Interviewer: How does a small helical binder cover a patch of greasy side chains while satisfying the charges around its rim? That is the problem posed by this site on ScpB, a subunit of the SMC-Scp complex from Gemmatimonadota.

The target, possibly a single domain: MAARPHRLSAASLETLAIIAYRQPIGRAEIEEIRGVNVGGVLKSLHERGLIDVVGRGEGLGRPLLYGTTPLFLEQFALRHLEELPRADELAVALRAEPRPL

The starting binder: SEELVERVREELDRFFRLIRRGVRELRRKGRPSREDYERLLERVRAVREAIEGSEEIKAIEDEPLYIKVFVLDLWLRGLEKELEAQ

Modelled complex:
Amino acid sequence: MAARPHRLSAASLETLAIIAYRQPIGRAEIEEIRGVNVGGVLKSLHERGLIDVVGRGEGLGRPLLYGTTPLFLEQFALRHLEELPRADELAVALRAEPRPL
Amino acid sequence: SEELVERVREELDRFFRLIRRGVRELRRKGRPSREDYERLLERVRAVREAIEGSEEIKAIEDEPLYIKVFVLDLWLRGLEKELEAQ
């Protein structure tokens, strides 16, 4: 019987979903959304290759910003990120004036 | 079961595309009304509840499906926040 891969915890899946939904995103905002510390979860997701640093925030401190990797897309059966709804799409759609398309 | 999960993932992908189209249509109408928000919220909730109400789907514990469901939950929370701001 082949060994099964380790499953992600609920905490890891929730954190991963937040990153996929709002990337690029920093640790502080992830913690605000989750209501708990995420340092260990971020380290675990990074070690698994599912997230990576994709930039730094603007301003003083220049916090690390996270995003999902190509491995995330493969393991979660996504051809590209646009298959998921994004936070910025929702905010624009619900607040902005109409635009010609 | 593997076939069931695949069908559910495909249907959820189709639903995401329908949501995006609905959101674009709301943008074209101008500023969405409270009723527009409520209709969109009801549609998203119905899909989420259908998935959450299926013990068979939950027993499979498919990680790609759970990610999509969590993203749907985040979107629902965003809609609820916008509705409260009205």

Designer: All structures and binding outcomes here are computed predictions, not measurements.

Interviewer: The first candidate is F16V/L74V. Binder Phe16 rests on target Leu84 and Pro85, and Leu74 on target Ile18 and Tyr21. Weaker or stronger?

Designer: Much weaker, by prediction, with no reliable placement on the target. Both side chains shrink and probably cover less hydrophobic surface, but either could be responsible.

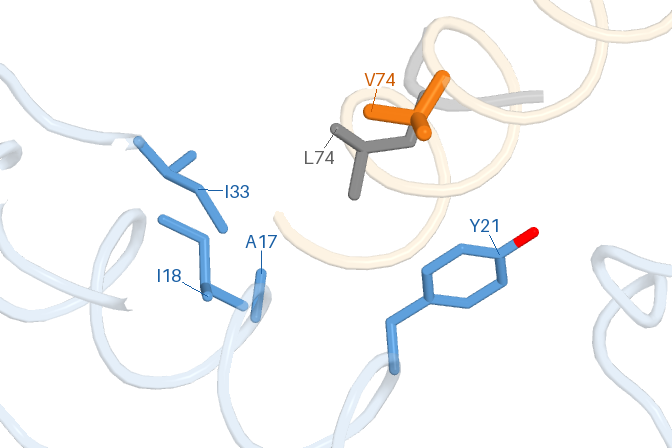
L74V near target Ala17, Ile18 and Tyr21, with the old side chain gray, the new one orange and target residues blue. Here and below, any dashes link polar atoms that lie close in one sampled model; the description keeps to bonds found in a majority of the models.

Interviewer: Binder Arg20 hydrogen-bonds to the target backbone at Glu82 and Leu84 and forms a salt bridge with Glu89. Would R20Q be a step backward?

Designer: Yes, predicted binding worsens sharply, and the docking becomes uncertain. Glutamine is shorter and neutral, so it probably cannot serve all those partners.

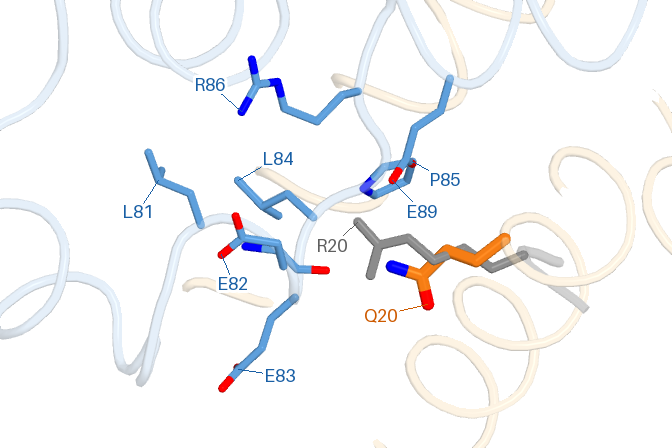
R20Q laid onto the earlier pose, near target Glu82, Leu84 and Glu89.

Interviewer: Binder Val23 touches target Ala93, Arg27 touches Val92 and Ala93, and Pro64 touches Phe76. Would V23I/R27D/P64L disrupt binding?

Designer: Yes, severely in the model, which finds no dependable arrangement. Added bulk or the reversed charge could be the cause.

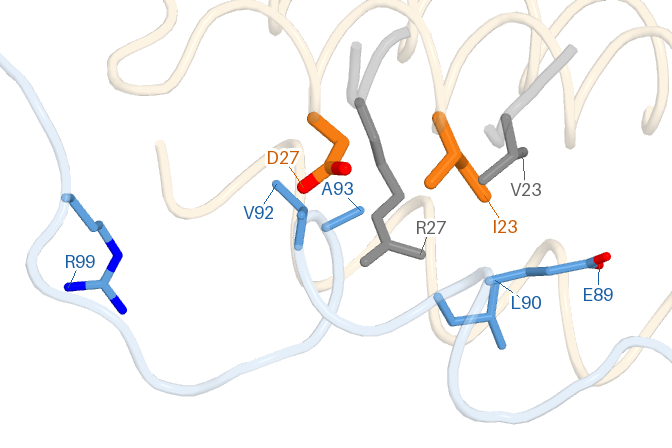
R27D and V23I near target Glu89, Val92 and Ala93.

Interviewer: Binder Ile67, in helix 4, sits among target Leu13, Leu16, Ala17 and Phe76. Weaker or stronger with I67L?

Designer: Stronger, as predicted, and this becomes the running best. Leucine keeps those neighbors and adds target Phe72. Branching farther from the backbone probably lets it reach deeper, and also suits a helix.

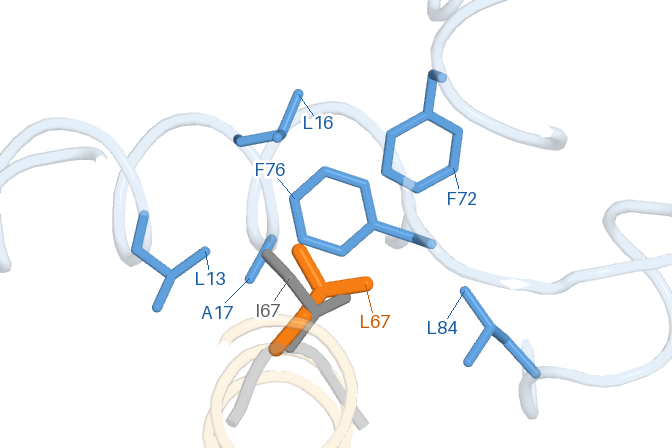
I67L among target Leu13, Leu16, Ala17, Phe72 and Phe76.

Interviewer: Binder Phe16 now touches target Pro85, while Glu63 meets Arg7, Leu8 and Phe76 and hydrogen-bonds to Leu8's backbone. Would F16I/E63Q be a step backward?

Designer: No, a large predicted step forward, and both replacements carry on. Ile16 still meets Pro85. Gln63 keeps the hydrogen bond and trades Phe76 for target Leu13. A neutral amide may be easier to bury there than a carboxylate, though the replacements arrive together.

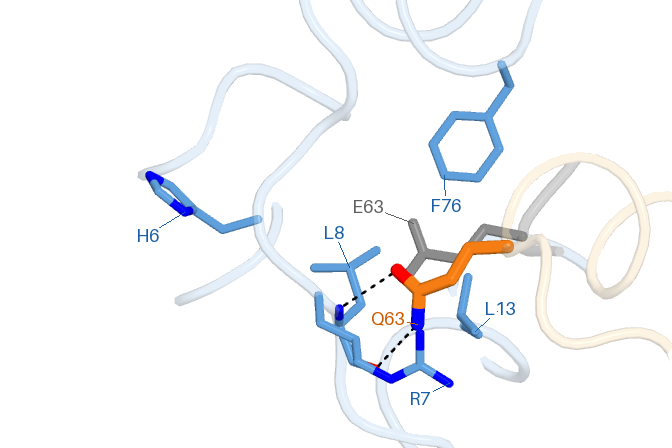
E63Q beside target Arg7, Leu8, Leu13 and Phe76.

Interviewer: Binder Glu42, in helix 2, has no lasting target contact. Would E42A disrupt binding?

Designer: No, modeled binding looks undisturbed. Alanine makes no steady contact either, and the running best stays.

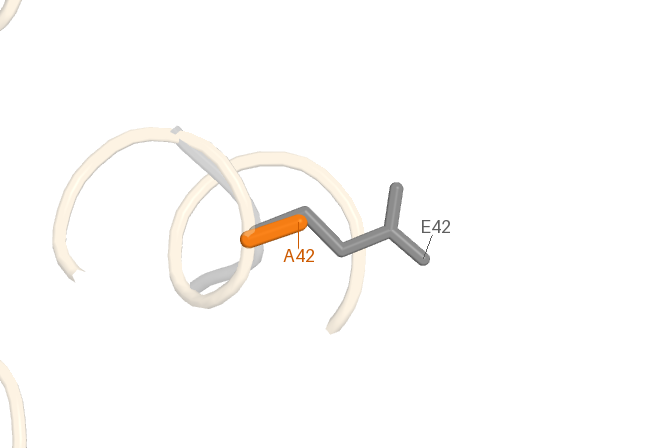
E42A, with no target residue close enough to draw.

Interviewer: Binder Gln63 touches target Arg7, Leu8 and Leu13, with that backbone hydrogen bond. Weaker or stronger with Q63I?

Designer: Far weaker in the prediction, without a trustworthy placement. Isoleucine's side chain cannot hydrogen-bond, which probably costs an anchor.

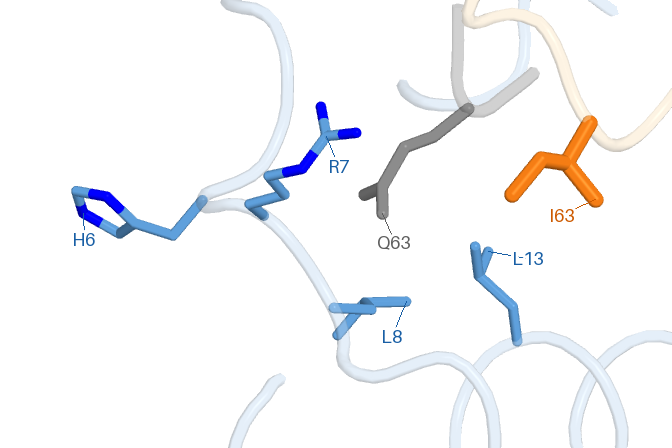
Q63I laid onto the earlier pose, near target Arg7, Leu8 and Leu13.

Interviewer: Binder Phe70 lies against target Glu14 and Ala17, and Gln86 grazes Leu94. Would F70K/Q86E be a step backward?

Designer: Yes, predicted binding worsens. Lys70 pairs with Glu14 and touches target Leu13 but leaves Ala17, while Glu86 still only grazes Leu94. Binder Gln63 also loses its hold on Arg7 and Leu8. The new salt bridge apparently cannot repay those losses.

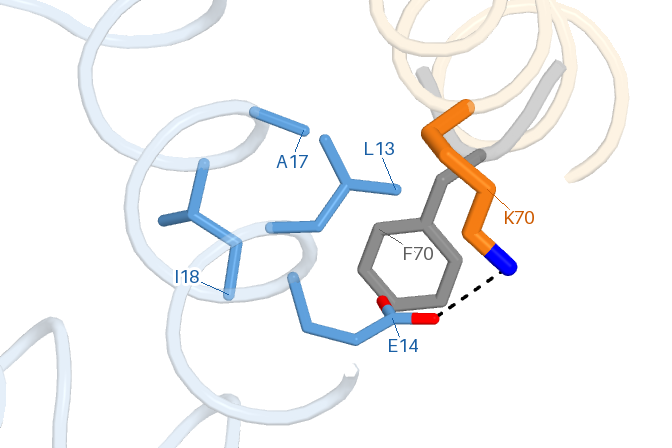
F70K beside target Leu13, Glu14 and Ala17.

Interviewer: Binder Leu67 nestles among target Leu16, Ala17, Phe72, Phe76 and Leu84. Would L67Y disrupt binding?

Designer: Yes, the predicted disruption is severe, and the docking is unreliable. Tyrosine is probably too large for this pocket, and its hydroxyl is costly to bury.

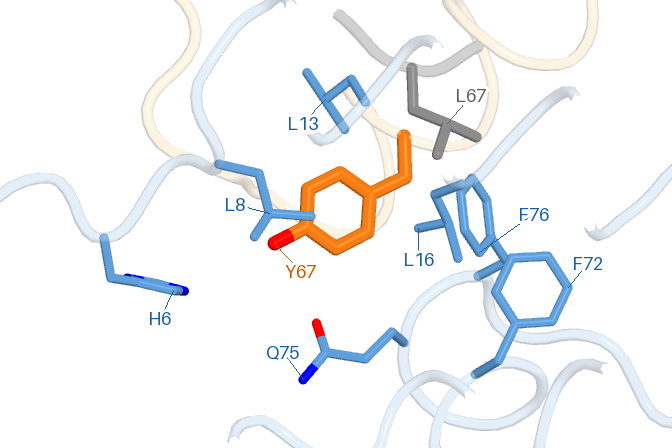
L67Y near target Leu16, Phe72 and Phe76.

Interviewer: Back to binder Gln63, hydrogen-bonded to target Leu8. Weaker or stronger with Q63R?

Designer: Much weaker, the model says. The binder shifts and Arg63 finds no steady partner. Its length, or its positive charge near target Arg7, may be the trouble.

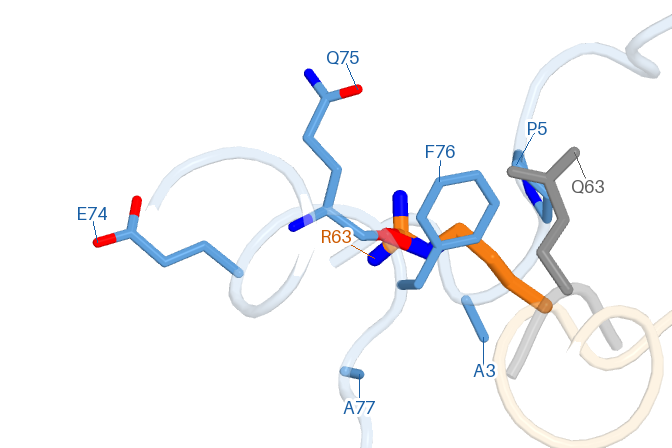
Q63R with the old binder laid onto the new pose, near target Pro5, Gln75 and Phe76.

Interviewer: Binder Leu79 touches target Leu90. Would L79N be a step backward?

Designer: Yes, a large predicted one. Asparagine still touches Leu90, so the contacts alone don't explain it. A polar amide is presumably a poor partner for leucine.

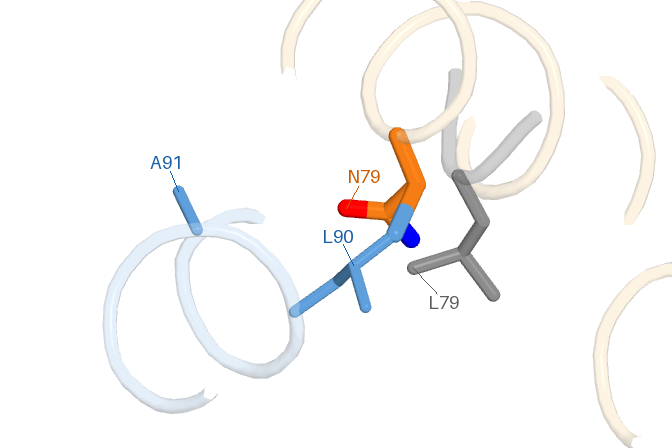
L79N beside target Leu90 and Ala91.

Interviewer: In the running best, binder Arg20 still holds target Glu89 and the backbone of Glu82 and Leu84. Would R20Q disrupt binding here?

Designer: Yes, predicted binding falls, though less drastically than before. Gln20 hydrogen-bonds to Glu89, but the salt bridge and both backbone bonds go, which likely explains the drop.

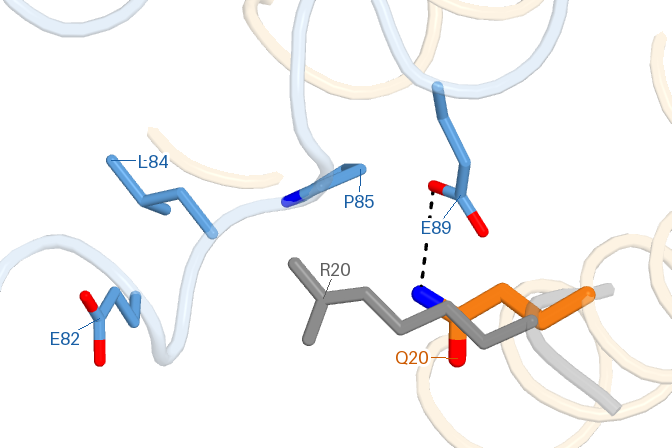
R20Q near target Glu82, Leu84 and Glu89.

Interviewer: Binder Gln63 holds target Leu8, and Leu67 fills the pocket by Phe72. Weaker or stronger with Q63E/L67I?

Designer: Far weaker by prediction, with no settled placement. This candidate is the starting binder plus F16I, which suggests that Ile16 alone is no advantage and that the gains depend on Gln63, Leu67 or both.

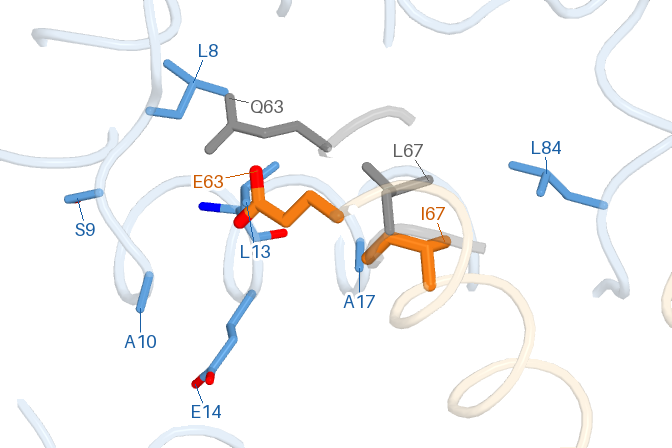
L67I and Q63E laid onto the earlier pose, near target Leu8, Leu13 and Ala17.

Interviewer: Binder Glu61, in a loop, has no persistent target contact. Would E61H be a step backward?

Designer: No, more like standing still in the prediction. Histidine only brushes target Arg7, and the running best remains.

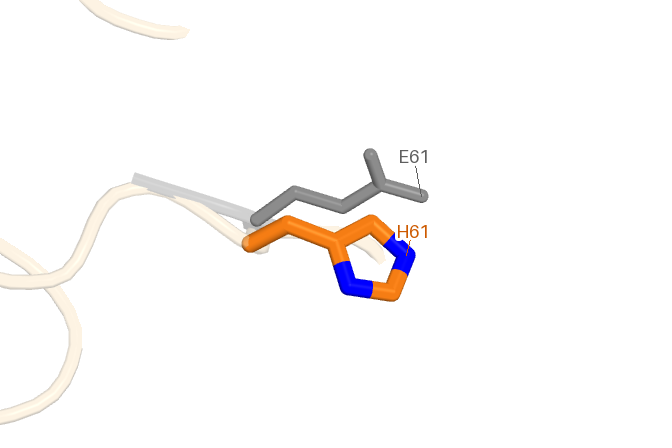
E61H, with no target residue close enough to draw.

Interviewer: Binder Phe70 covers target Glu14 and Ala17, while Arg28 and Gly78 have no steady contacts. Would R28A/F70L/G78D disrupt binding?

Designer: No, it enhances predicted binding, and all three join the running best. Leu70 keeps both neighbors and adds target Leu13. Asp78 hydrogen-bonds to target Tyr21 and forms a salt bridge with Arg22, while Ala28 stays off the interface. Better packing and the new polar links are both plausible causes, but neither is isolated.

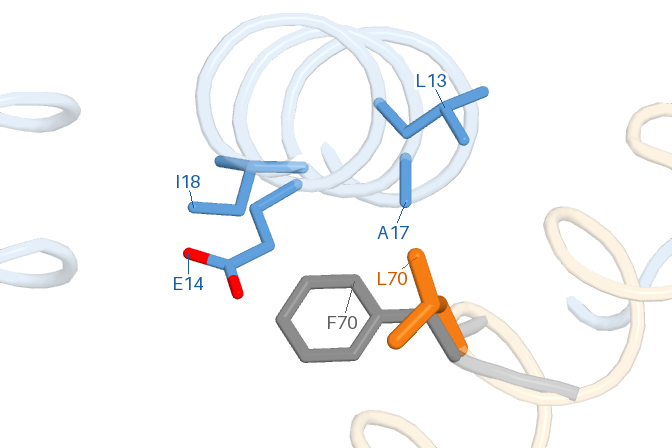
F70L beside target Leu13, Glu14 and Ala17.

Interviewer: Binder Pro64 touches target Phe76, and Leu74 touches Ala17, Ile18 and Tyr21. Weaker or stronger with P64A/L74H?

Designer: Neither, as modeled, so it isn't kept. Ala64 still meets Phe76, and His74 retains Ile18 and Tyr21 but loses Ala17. Its ring may supply enough of the coverage that leucine gives.

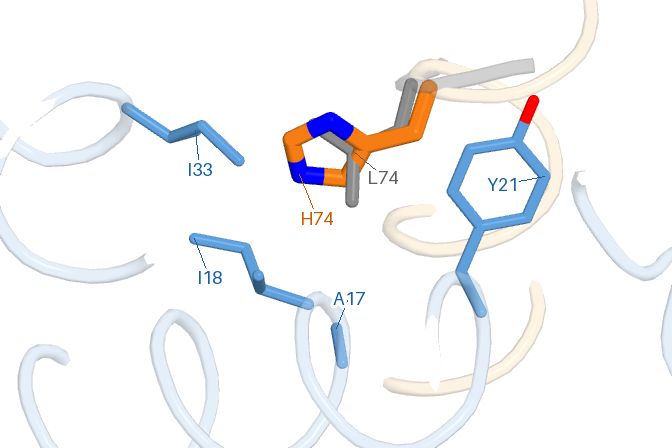
L74H near target Ala17, Ile18 and Tyr21.

Interviewer: Binder Arg27 leans on target Ala93. Would R27L be a step backward?

Designer: No, predicted binding holds level, and the running best stands. Leucine also meets Ala93, suggesting that this contact needs carbon surface more than positive charge.

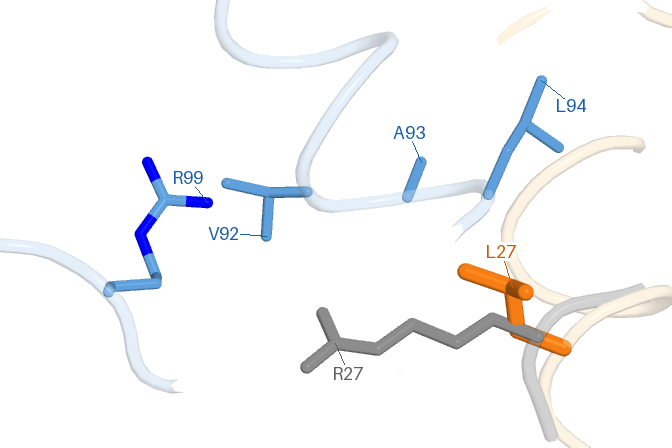
R27L near target Val92, Ala93 and Leu94.

Interviewer: Binder Leu26 skims target Leu94, Pro32 has no steady contact, and Leu79 touches Leu90 and Leu94. Would L26I/P32M/L79V disrupt binding?

Designer: Yes, heavily in the prediction. Met32 reaches Leu94, but Ile26 and Val79 lose it, with Val79 keeping only Leu90. The shorter side chain at 79 may matter, though the other replacements could also disturb the fold.

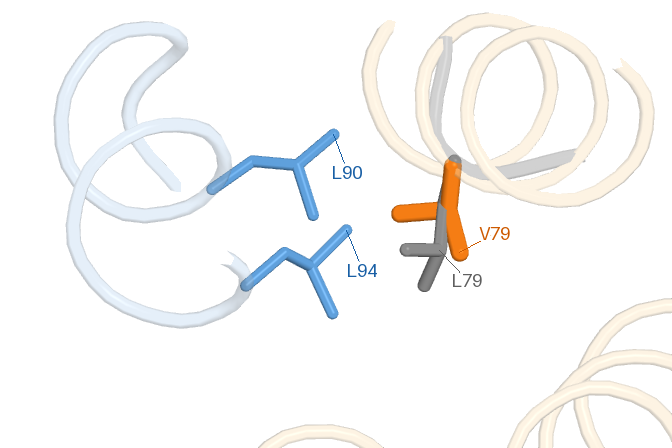
L79V beside target Leu90 and Leu94.

Interviewer: Which design is best overall?

Designer: The one carrying F16I/R28A/E63Q/I67L/F70L/G78D. It is predicted to bind far better than the start, with a confidently modeled interface.

Its sequence: SEELVERVREELDRFIRLIRRGVRELRAKGRPSREDYERLLERVRAVREAIEGSEEIKAIEDQPLYLKVLVLDLWLRDLEKELEAQ

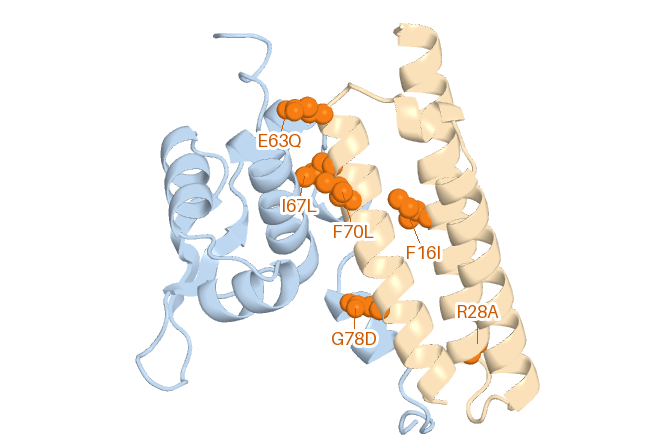
The final complex, with the target pale blue, the binder pale orange and side chains that differ from the start as orange spheres.

Interviewer: What does this target want from a binder?

Designer: The predictions favor a hydrophobic face on helix 4, with leucine at 67 in the pocket by target Phe72 and Phe76, and leucine at 79 against target Leu90 and Leu94. Binder Leu70, Val71, Leu74 and Trp75 cover the surface between, although Val71 and Trp75 are never varied.

Around that face, they favor Arg20 for target Glu89 and the nearby backbone, and Gln63 for the backbone of target Leu8. Asp78 complements target Tyr21 and Arg22, though its own contribution is uncertain. Binder positions 27, 42 and 61 tolerate the single replacements tried.

They argue against glutamine at 20, isoleucine or arginine at 63, tyrosine at 67 and asparagine at 79. Lysine at 70 and valine at 16, 74 or 79 are also suspect, but appear only alongside other replacements.